The surface this antibody Fv covers is a patchwork of strands, loops and helices, where hydrophobic side chains sit beside polar and charged ones. It belongs to bacteriophage lambda head decoration protein D, from Desulfovibrio. Every structure and binding change here is a computational prediction, not an observation.

Target: MSKVTAHSYEFGLRFSELVIHEIDTRYSREKVMLAASCGDLGFGTVLTRDADGNYTALKEADGTLGDAKAVLIQTAPNADAPQEVTVLRGYAIINKNKLLFDSSVVKKDEAVQALHDLGFAIRAIEEVEDDV

Starting Fv: VH: QVQLVQSGAEVKKPGASVKVSCKASGYSLEDSATNWMRQAPGQGLEWMGFIIELFRITKYADKFQGRVTFTLDTSISTAYMELSRLRSDDTAVYYCARAEVITSYVDYWGQGTLVTVSS VL: DVVMTQSPLSLPVTLGQPASISCRSSQSVLDDYGNIRLHWYLQKPGQSPQLLIYKASNRFSGVPDRFSGSGSGTDFTLKISRVEAEDVGVYYCMQNRGLPYTFGQGTKLEIK

The two are predicted to dock like this:
């Protein structure tokens, strides 16, 4: 199996586990700039937007949760300069169990509600195991 | 069984507004897009827009933007379409119709509401 | 806007004979998930439209198997293998790939 083929297959599985449905990718997706030096970000990371208009991982400090604005639908290695990434901005059904949060976030339900208010539908989709 | 039942025919003067109701049964409005179409006498079908509670999104066709408002009252399973500043060329049968969000195609239609705008 | 063009606009058919209706879209109606967002409706005299075929070729629940849909790209066809009296009405193709959603002009099927 070629590296490109294996990588493409793994990306497709991660996407379908996170994103259950999109109304129309022209409305649900957006290309945005991640801030420089924001660390390695994983597929499904909940993001906020900083004062310069760049996106970073949503964080919580001193009991204050930032404003959830988007969900990252790619991986993004740490970079010394802002980088263009693709995010979901709403109008999609998301599996809550596949969202990623920075370790600082305690108020995850508030973040999920903020995404809901942006036009996401967030569902807890549990895997069904074969039973008898 | 899925059913959409609309309010009765209306006669309006130019410049007035009309509000058509669409009561849904046999399905959840939250998991569906409620579409609105109209059909002028002797003419084809025209899409007016949709409202989807699940995503809190409303879309209107450009020609109706600024004159039409879609709302939902999920507590009584009813969708509404209000069209303002009526003109004689707004005379038509107005339809509500369901599309399940997941499948996306319009499947069941209301019986239609004739709105007549006369000078 | 995606323009939907039907042919013919008037279709007189002898009872029991086949019928074929064409629909052409001005641009592709294939979505990013591979779904063909082209659907067929029948509006019988005095009634609201009813769904016949969804996503180009799938019969909706309760639709007789004499109705079939086919096509790809921008060219689509609805076929009725043996026309019955209850098939009289106006047939519409419709796309919901792009906003605004649009219908063809309609094809009036009559028994001659």
């Amino acid at each position: 199996m070629s590296k490109v083929t294996a990588h493409s297959y793994e990306f497709g599985l991660r996407f379908s586990e996170l994103v259950i449905h999109e109304i129309d990718t022209r409305y649900s997706r957006e290309k945005v700039m991640l801030a420089a030096s924001c660390g390695d970000l994983g597929f499904g990371t909940v993001l906020t937007r900083d004062a310069d208009g760049n996106y970073t991982a949503l964080k919580e400090a001193d009991g204050t949760l930032g404003d959830a604005k988007a969900v990252l639908i790619q991986t993004a290695p740490n970079a010394d300069a802002p980088q263009e990434v693709t995010v979901l901005r709403g109008y999609a059904i998301i599996n809550k169990n596949k969202l990623l949060f920075d370790s600082s976030v305690v108020k995850k339900d508030e973040a999920v509600q903020a995404l809901h208010d942006l036009g996401f539908a967030i569902r807890a989709i549990e895997e069904v195991e074969d039973d008898v | 069984q899925v059913q959409l039942v609309q309010s009765g025919a209306e006669v309006k003067k130019p410049g007035a507004s009309v509000k058509v109701s669409c009561k849904a049964s046999g399905y959840s409005l939250e998991d569906s897009a409620t579409n609105w179409m109209r059909q002028a006498p002797g003419q084809g079908l025209e899409w007016m827009g949709f409202i989807i509670e699940l995503f809190r999104i409303t879309k209107y066709a450009d020609k109706f933007q600024g004159r039409v408002t879609f709302t939902l009252d999920t507590s009584i399973s009813t969708a509404y379409m209000e069209l303002s500043r009526l003109r004689s060329d707004d005379t038509a049968v107005y339809y509500c119709a369901r599309a399940e969000v997941i499948t996306s195609y319009v499947d069941y239609w209301g019986q239609g509401t004739l709105v007549t705008v006369s000078s | 806007d995606v323009v939907m063009t039907q042919s013919p606009l008037s279709l007189p058919v002898t009872l029991g004979q086949p019928a074929s209706i064409s629909c052409r879209s001005s641009q592709s109606v294939l979505d990013d998930y591979g779904n063909i967002r082209l659907h067929w409706y029948l509006q019988k005299p005095g009634q609201s439209p009813q769904l016949l075929i969804y996503k180009a070729s799938n019969r909706f629940s309760g639709v007789p198997d004499r109705f079939s849909g086919s096509g790809s790209g921008t060219d689509f066809t609805l076929k009725i293998s043996r026309v019955e009296a209850e098939d009289v009405g106006v047939y519409y193709c419709m796309q919901n790939r792009g906003l605004p959603y649009t219908f063809g002009q309609g094809t009036k099927l009559e028994i001659k």

Binder residues carry HC or LC for heavy or light chain; all others are the target's. Numbering runs sequentially along each chain. The parent sequence is always the best design so far.

## Design 1

HC Leu54 rests against Ile93 and Ala121, and LC Asp32 hydrogen-bonds to Thr25. Does the Fv bind better with HC Leu54 to Phe and LC Asp32 to Gly?

No, predicted binding is far worse, with no reliable pose. The ring may be too bulky, and glycine has no side chain to offer Thr25.

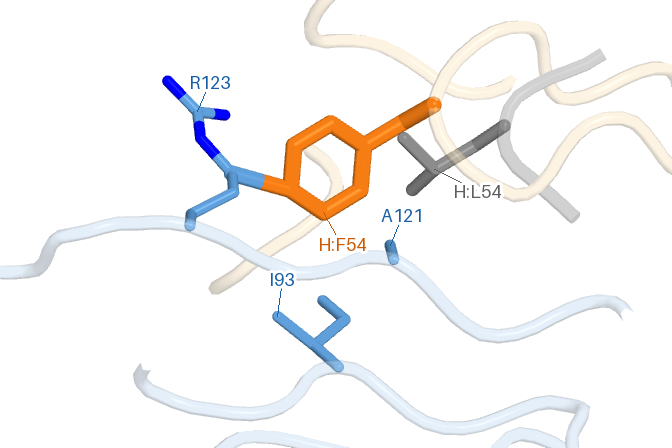
HC Leu54 to Phe near Ile93 and Ala121, with the old side chain gray, the new orange and target residues blue. These views use one predicted model apiece and draw its polar contacts as dashes; the description keeps to bonds found in a majority of the models.

## Design 2

HC Glu30 makes no steady contact, while HC Arg56 lies against His116. Is the binder improved by HC Glu30 to Arg and HC Arg56 to Gln?

It appears not; modelled binding worsens sharply and the pose is uncertain. The shorter glutamine may fail to reach His116.

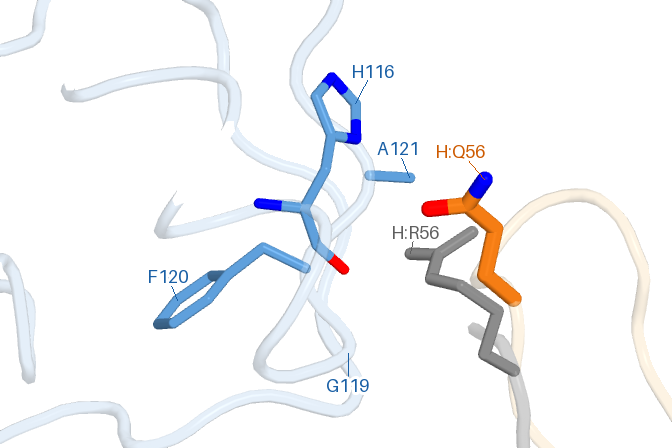
HC Arg56 to Gln near target His116 and Phe120.

## Design 3

HC Ile102 grazes His21 and Ile93, while LC Asp32 and LC Tyr33 hydrogen-bond to Thr25 and Glu22, respectively. Do HC Ile102 to Glu, LC Asp32 to Glu and LC Tyr33 to Lys represent an improvement?

No, a predicted regression. Lysine might seem a natural partner for Glu22, but without a dependable structure the cause stays open.

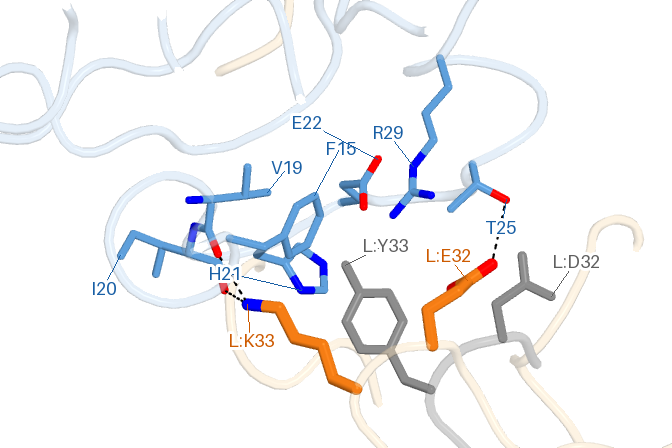
LC Tyr33 to Lys and LC Asp32 to Glu near target Glu22 and Thr25.

## Design 4

Neither HC Thr34 nor HC Phe50 steadily touches the target. How does a design with HC Thr34 to Val and HC Phe50 to Trp fare?

It fares better in the prediction and becomes the parent sequence. The larger tryptophan reaches Ile23, plausibly burying more hydrophobic surface. The valine makes no steady contact, though it could help indirectly.

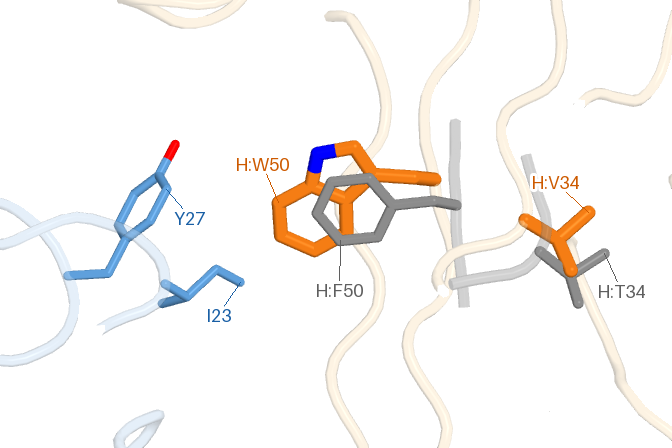
HC Phe50 to Trp and HC Thr34 to Val, with target Ile23 and Tyr27.

## Design 5

HC Lys59 leans on Tyr27, and LC Gly98 just brushes Arg26. Is binding better with HC Lys59 to Leu and LC Gly98 to Asp?

No, it is predicted to be about the same, so neither swap is kept. Leucine still meets Tyr27, and aspartate forms a salt bridge with Arg26. A gain at one site may cancel a loss at the other.

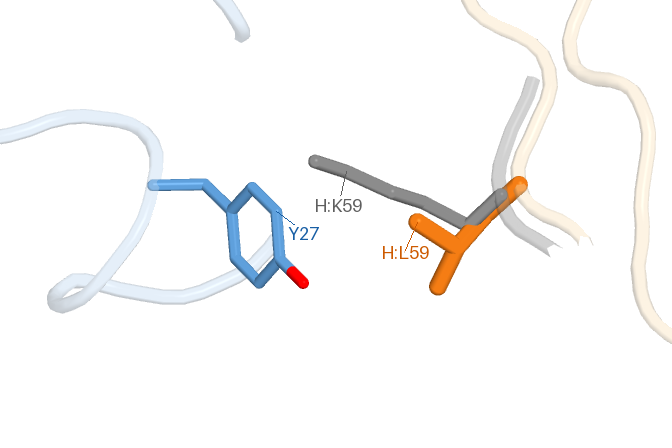
HC Lys59 to Leu beside target Tyr27.

## Design 6

HC Leu54 touches Ile93 and Ala121. In the parent sequence, HC Arg56 lies against His116 and hydrogen-bonds to it and to the backbones of His116 and Phe120. Do HC Leu54 to Met and HC Arg56 to Tyr improve the binder?

It appears not; computed binding worsens. Methionine keeps both contacts, but tyrosine only skims His116 and Gly119, so the lost hydrogen bonds are the likelier cause.

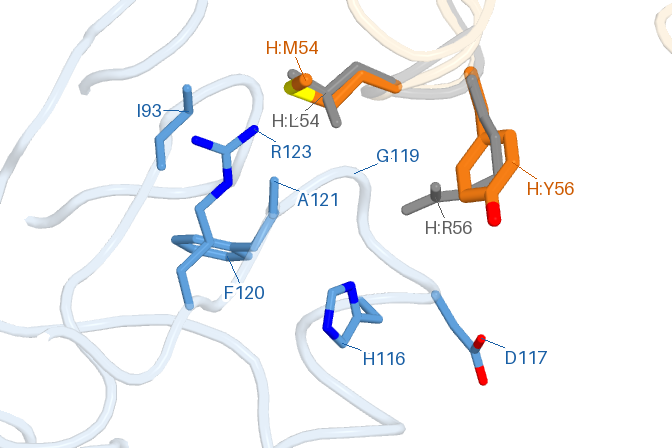
HC Leu54 to Met and HC Arg56 to Tyr near target Ile93, His116 and Ala121.

## Design 7

HC Leu54 covers Ile93 and Ala121, while LC Tyr33 sits against Phe15 and Glu22, hydrogen-bonding to the latter. Are HC Leu54 to Glu and LC Tyr33 to Arg an improvement?

No, a large predicted regression, without a trustworthy pose. Burying a charge against hydrophobic residues is probably costly, as may be losing the aromatic ring.

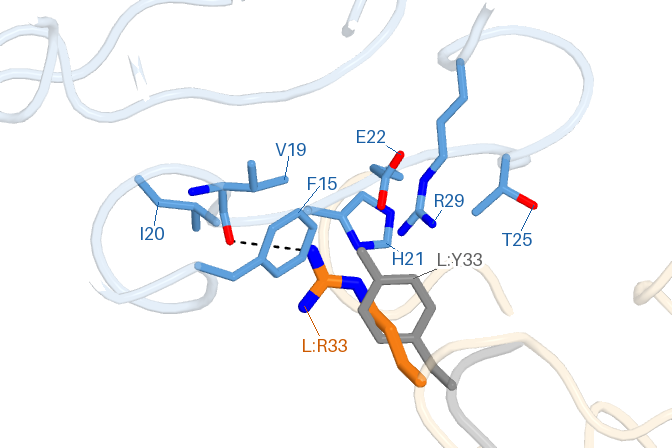
LC Tyr33 to Arg near target Phe15 and Glu22.

## Design 8

HC Phe55 nestles among Ile23, Tyr91, Ala92, Ile93 and Ala121, and LC Leu99 touches Tyr27. How do HC Phe55 to His and LC Leu99 to Val fare?

They fare far worse in the model, which cannot place the Fv confidently. Histidine may be too polar for this patch, and valine too short for Tyr27.

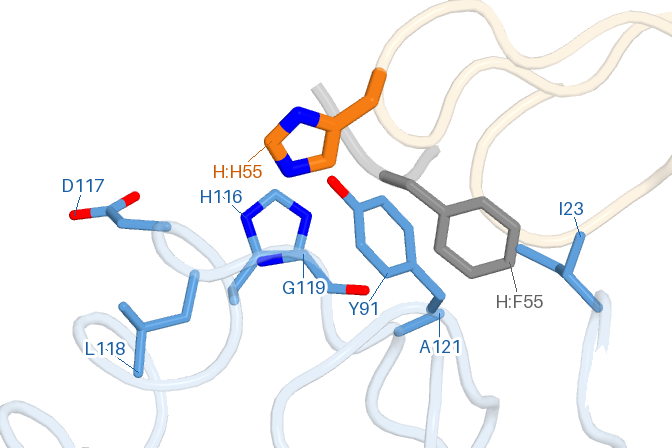
HC Phe55 to His near target Ile23, Tyr91 and Ala121.

## Design 9

HC Ile102 rests on His21, while LC Asp32 touches and hydrogen-bonds to Thr25. Does the Fv bind better with HC Ile102 to Gly and LC Asp32 to Glu?

No, it is predicted to bind much worse. Glutamate preserves the Thr25 contacts, but glycine hardly reaches His21. Lost packing and a floppier CDR-H3 loop are plausible reasons.

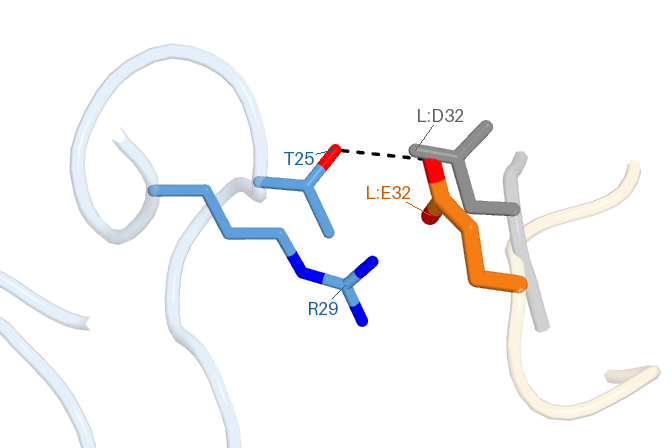
LC Asp32 to Glu near target Thr25 and Arg29.

## Design 10

HC Phe55 fills the patch around Ile23 and Ile93, and LC Asp32 engages Thr25. Is the binder improved by HC Phe55 to Val and LC Asp32 to Asn?

It appears not; predicted binding falls steeply and no clear pose emerges. Valine is hydrophobic but probably too small to replace the ring, though the asparagine may also contribute.

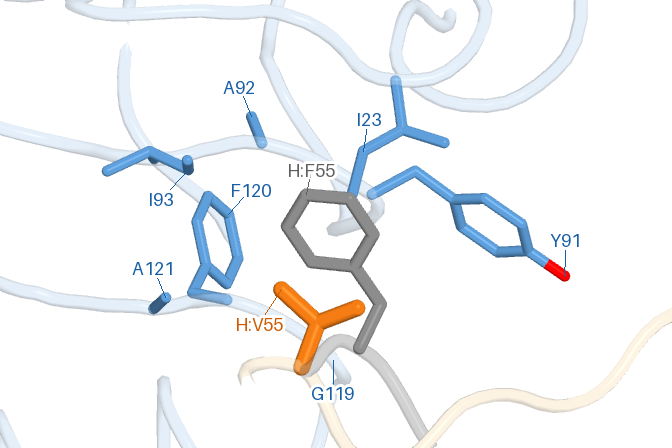
HC Phe55 to Val near target Ile23, Tyr91 and Ile93.

## Design 11

HC Val34 has no steady target partner, and LC Gly98 only grazes Arg26. Do HC Val34 to Thr and LC Gly98 to Asp represent an improvement?

Yes, a predicted improvement, and both carry forward. Aspartate again forms a salt bridge with Arg26, while threonine adds no contact. The leucine in design 5 may have masked this bridge's benefit, or the restored threonine may help indirectly.

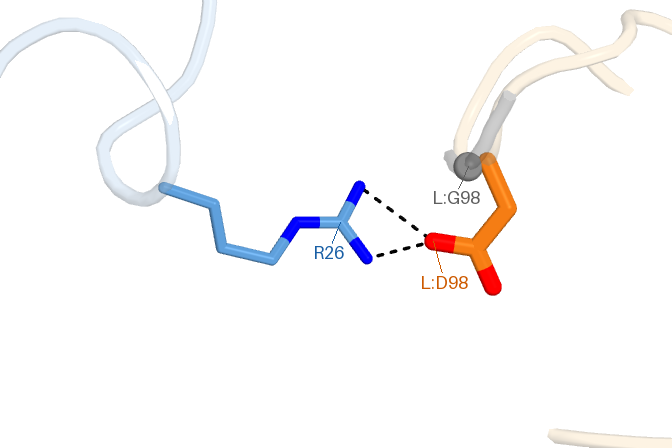
LC Gly98 to Asp beside target Arg26.

## Design 12

HC Trp50 touches Ile23, and HC Ile57 touches Tyr91. LC Arg97 forms a salt bridge with Asp24 and a backbone hydrogen bond to Arg26, whose positive charge sits near its own. How do HC Trp50 to Phe, HC Ile57 to Met and LC Arg97 to Asp fare?

They fare better in the prediction, giving a new parent sequence. Phenylalanine gives up Ile23, but the flexible methionine spans Ile23, Tyr27 and Tyr91. LC Asp97 loses the Asp24 bridge and keeps the backbone bond, while LC Asp98 now also presses against Arg26. Broader packing and relief of charge repulsion could both contribute.

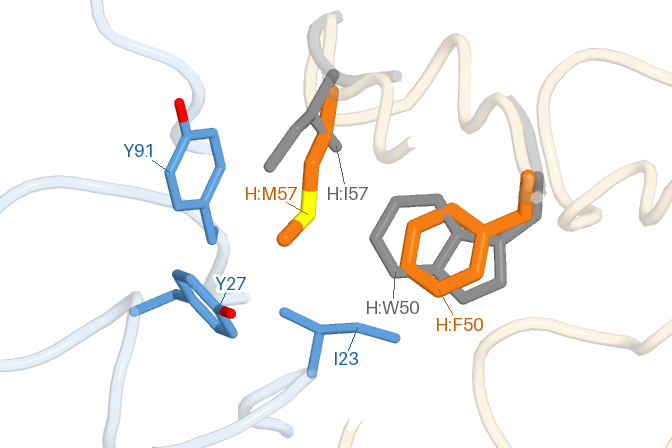
HC Ile57 to Met and HC Trp50 to Phe near target Ile23, Tyr27 and Tyr91.

## Design 13

HC Lys59 lies against Tyr27, and HC Ser104 skims His21. Is binding better with HC Lys59 to Asn and HC Ser104 to Asn?

No, modelled binding is far worse. HC Asn59 trades packing for a hydrogen bond to Tyr27, and HC Asn104 makes no steady contact. Elsewhere, HC Asp31 loses a salt bridge with Arg123, and HC Arg56 exchanges some His116 contacts for Asp117. These losses apparently outweigh a new backbone bond from HC Ile102 to His21.

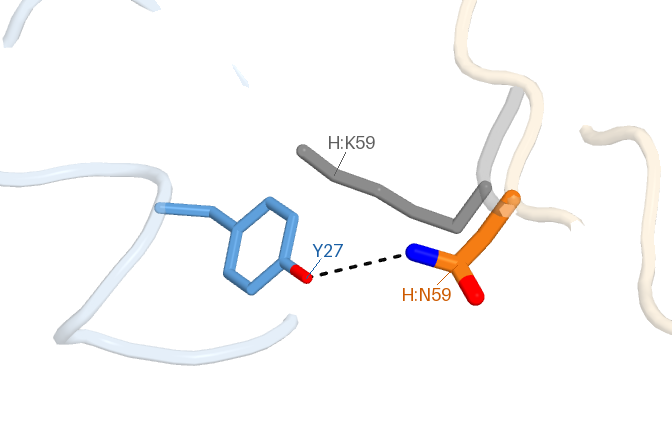
HC Lys59 to Asn beside target Tyr27.

## Design 14

HC Ile52 contacts Ile23, and HC Arg56 hydrogen-bonds to His116 and Phe120. Do HC Ile52 to Phe and HC Arg56 to Asn improve the binder?

It appears not; expected binding worsens greatly. Phenylalanine still meets Ile23, but asparagine merely brushes Tyr91 and Asp117, and HC Leu54 loses Ile93. The missing hydrogen bonds probably matter, and the added bulk may shift the loop.

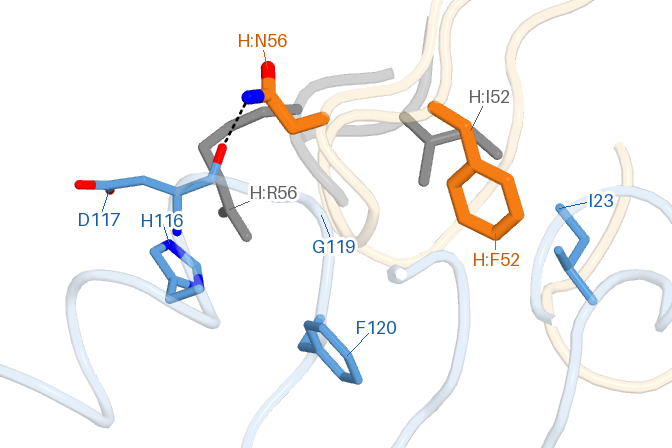
HC Arg56 to Asn and HC Ile52 to Phe near target Ile23, His116 and Phe120.

## Design 15

HC Phe50 and HC Val106 lack steady target contacts, while LC Leu99 rests on Tyr27. Are HC Phe50 to Trp, HC Val106 to Ile and LC Leu99 to Pro an improvement?

No, a predicted regression. Tryptophan reaches Ile23 and Tyr27, isoleucine adds no contact, and proline only grazes Asp24, Arg26 and Tyr27. HC Met57 loses Ile23, HC Asp31 its salt bridge, and LC Asp98 its packing against Arg26. Tryptophan was part of design 4's gain, so the proline, or competition with the methionine, may be responsible.

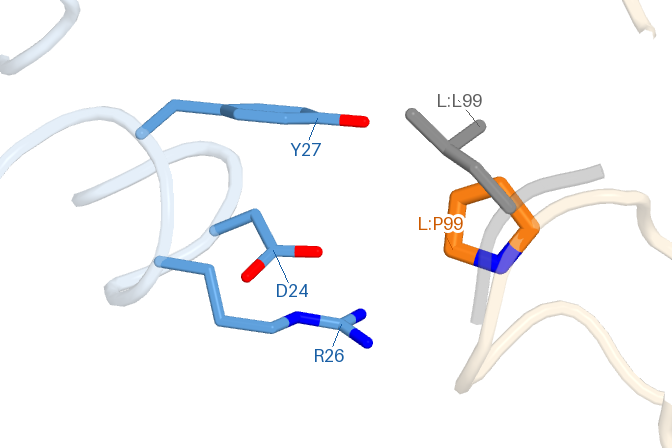
LC Leu99 to Pro near target Asp24, Arg26 and Tyr27.

## Design 16

HC Met57 spans Ile23, Tyr27 and Tyr91, LC Tyr33 hydrogen-bonds to Glu22, and LC Asp97 makes a backbone bond to Arg26. How do HC Met57 to Val, LC Tyr33 to Ile and LC Asp97 to Tyr fare?

They fare far worse in the prediction, with no dependable pose. Shorter reach, a missing hydroxyl and less negative charge near Arg26 could each play a part.

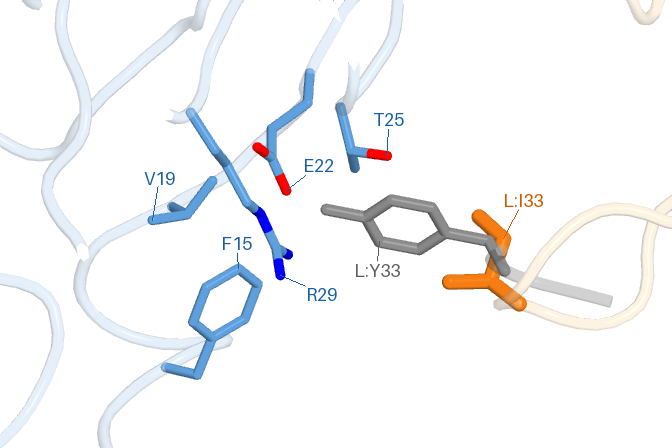
LC Tyr33 to Ile, laid onto the parent sequence's pose, near target Phe15 and Glu22.

## Design 17

HC Phe55 occupies its hydrophobic patch, and LC Asp32 hydrogen-bonds to Thr25. Does the Fv bind better with HC Phe55 to Tyr and LC Asp32 to Gly?

No, predicted binding is about the same, and the parent sequence stays. Tyrosine keeps the ring's contacts and adds packing and a hydrogen bond with His21. That may offset the loss of the Thr25 contact and of HC Asp31's salt bridge.

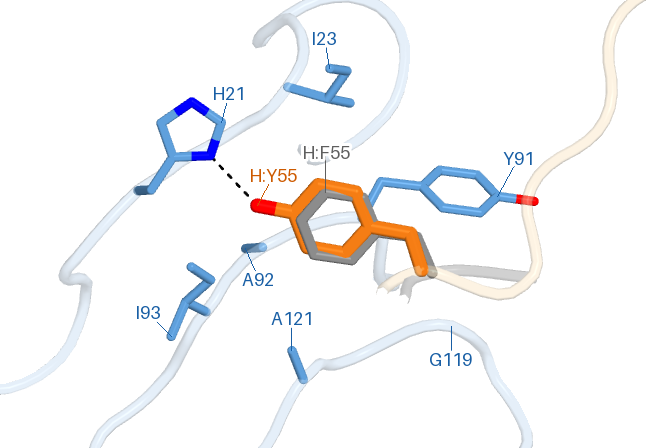
HC Phe55 to Tyr near target His21, Ile23 and Tyr91.

## What this target wants

Design 12 is the best overall, predicted to bind far better than the start, with moderate confidence in its interface. Its net swaps are HC Ile57 to Met, LC Arg97 to Asp and LC Gly98 to Asp.

Final Fv: VH: QVQLVQSGAEVKKPGASVKVSCKASGYSLEDSATNWMRQAPGQGLEWMGFIIELFRMTKYADKFQGRVTFTLDTSISTAYMELSRLRSDDTAVYYCARAEVITSYVDYWGQGTLVTVSS VL: DVVMTQSPLSLPVTLGQPASISCRSSQSVLDDYGNIRLHWYLQKPGQSPQLLIYKASNRFSGVPDRFSGSGSGTDFTLKISRVEAEDVGVYYCMQNDDLPYTFGQGTKLEIK

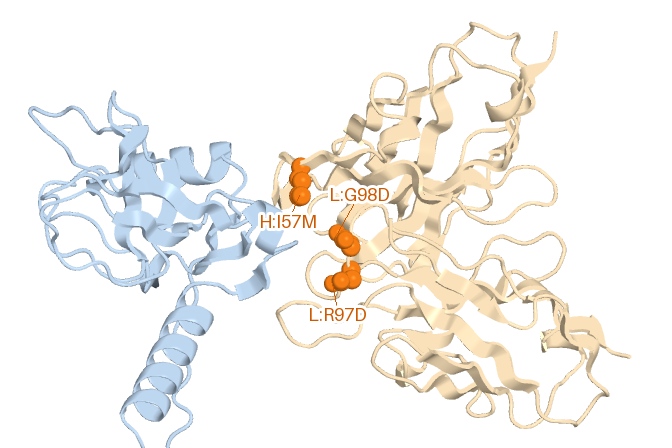
The final complex, with the target pale blue, the binder pale orange and side chains that differ from the start as orange spheres.

The predictions favor a hydrophobic CDR-H2 over Ile23, Tyr91, Ile93 and Ala121: Ile at HC 52, Leu at HC 54, Phe or perhaps Tyr at HC 55, and Met at HC 57. Beside them, HC Arg56 supplies long-reaching hydrogen bonds to His116 and Phe120.

They also favor aspartates at LC 97 and 98 near Arg26, HC Lys59 and LC Leu99 against Tyr27, HC Ile102 against His21, and LC Tyr33 at Glu22. The things to avoid appear to be polar or small residues on the hydrophobic patch, replacements for HC Arg56, and positive charge beside Arg26. Because every design combines swaps, each preference remains an inference.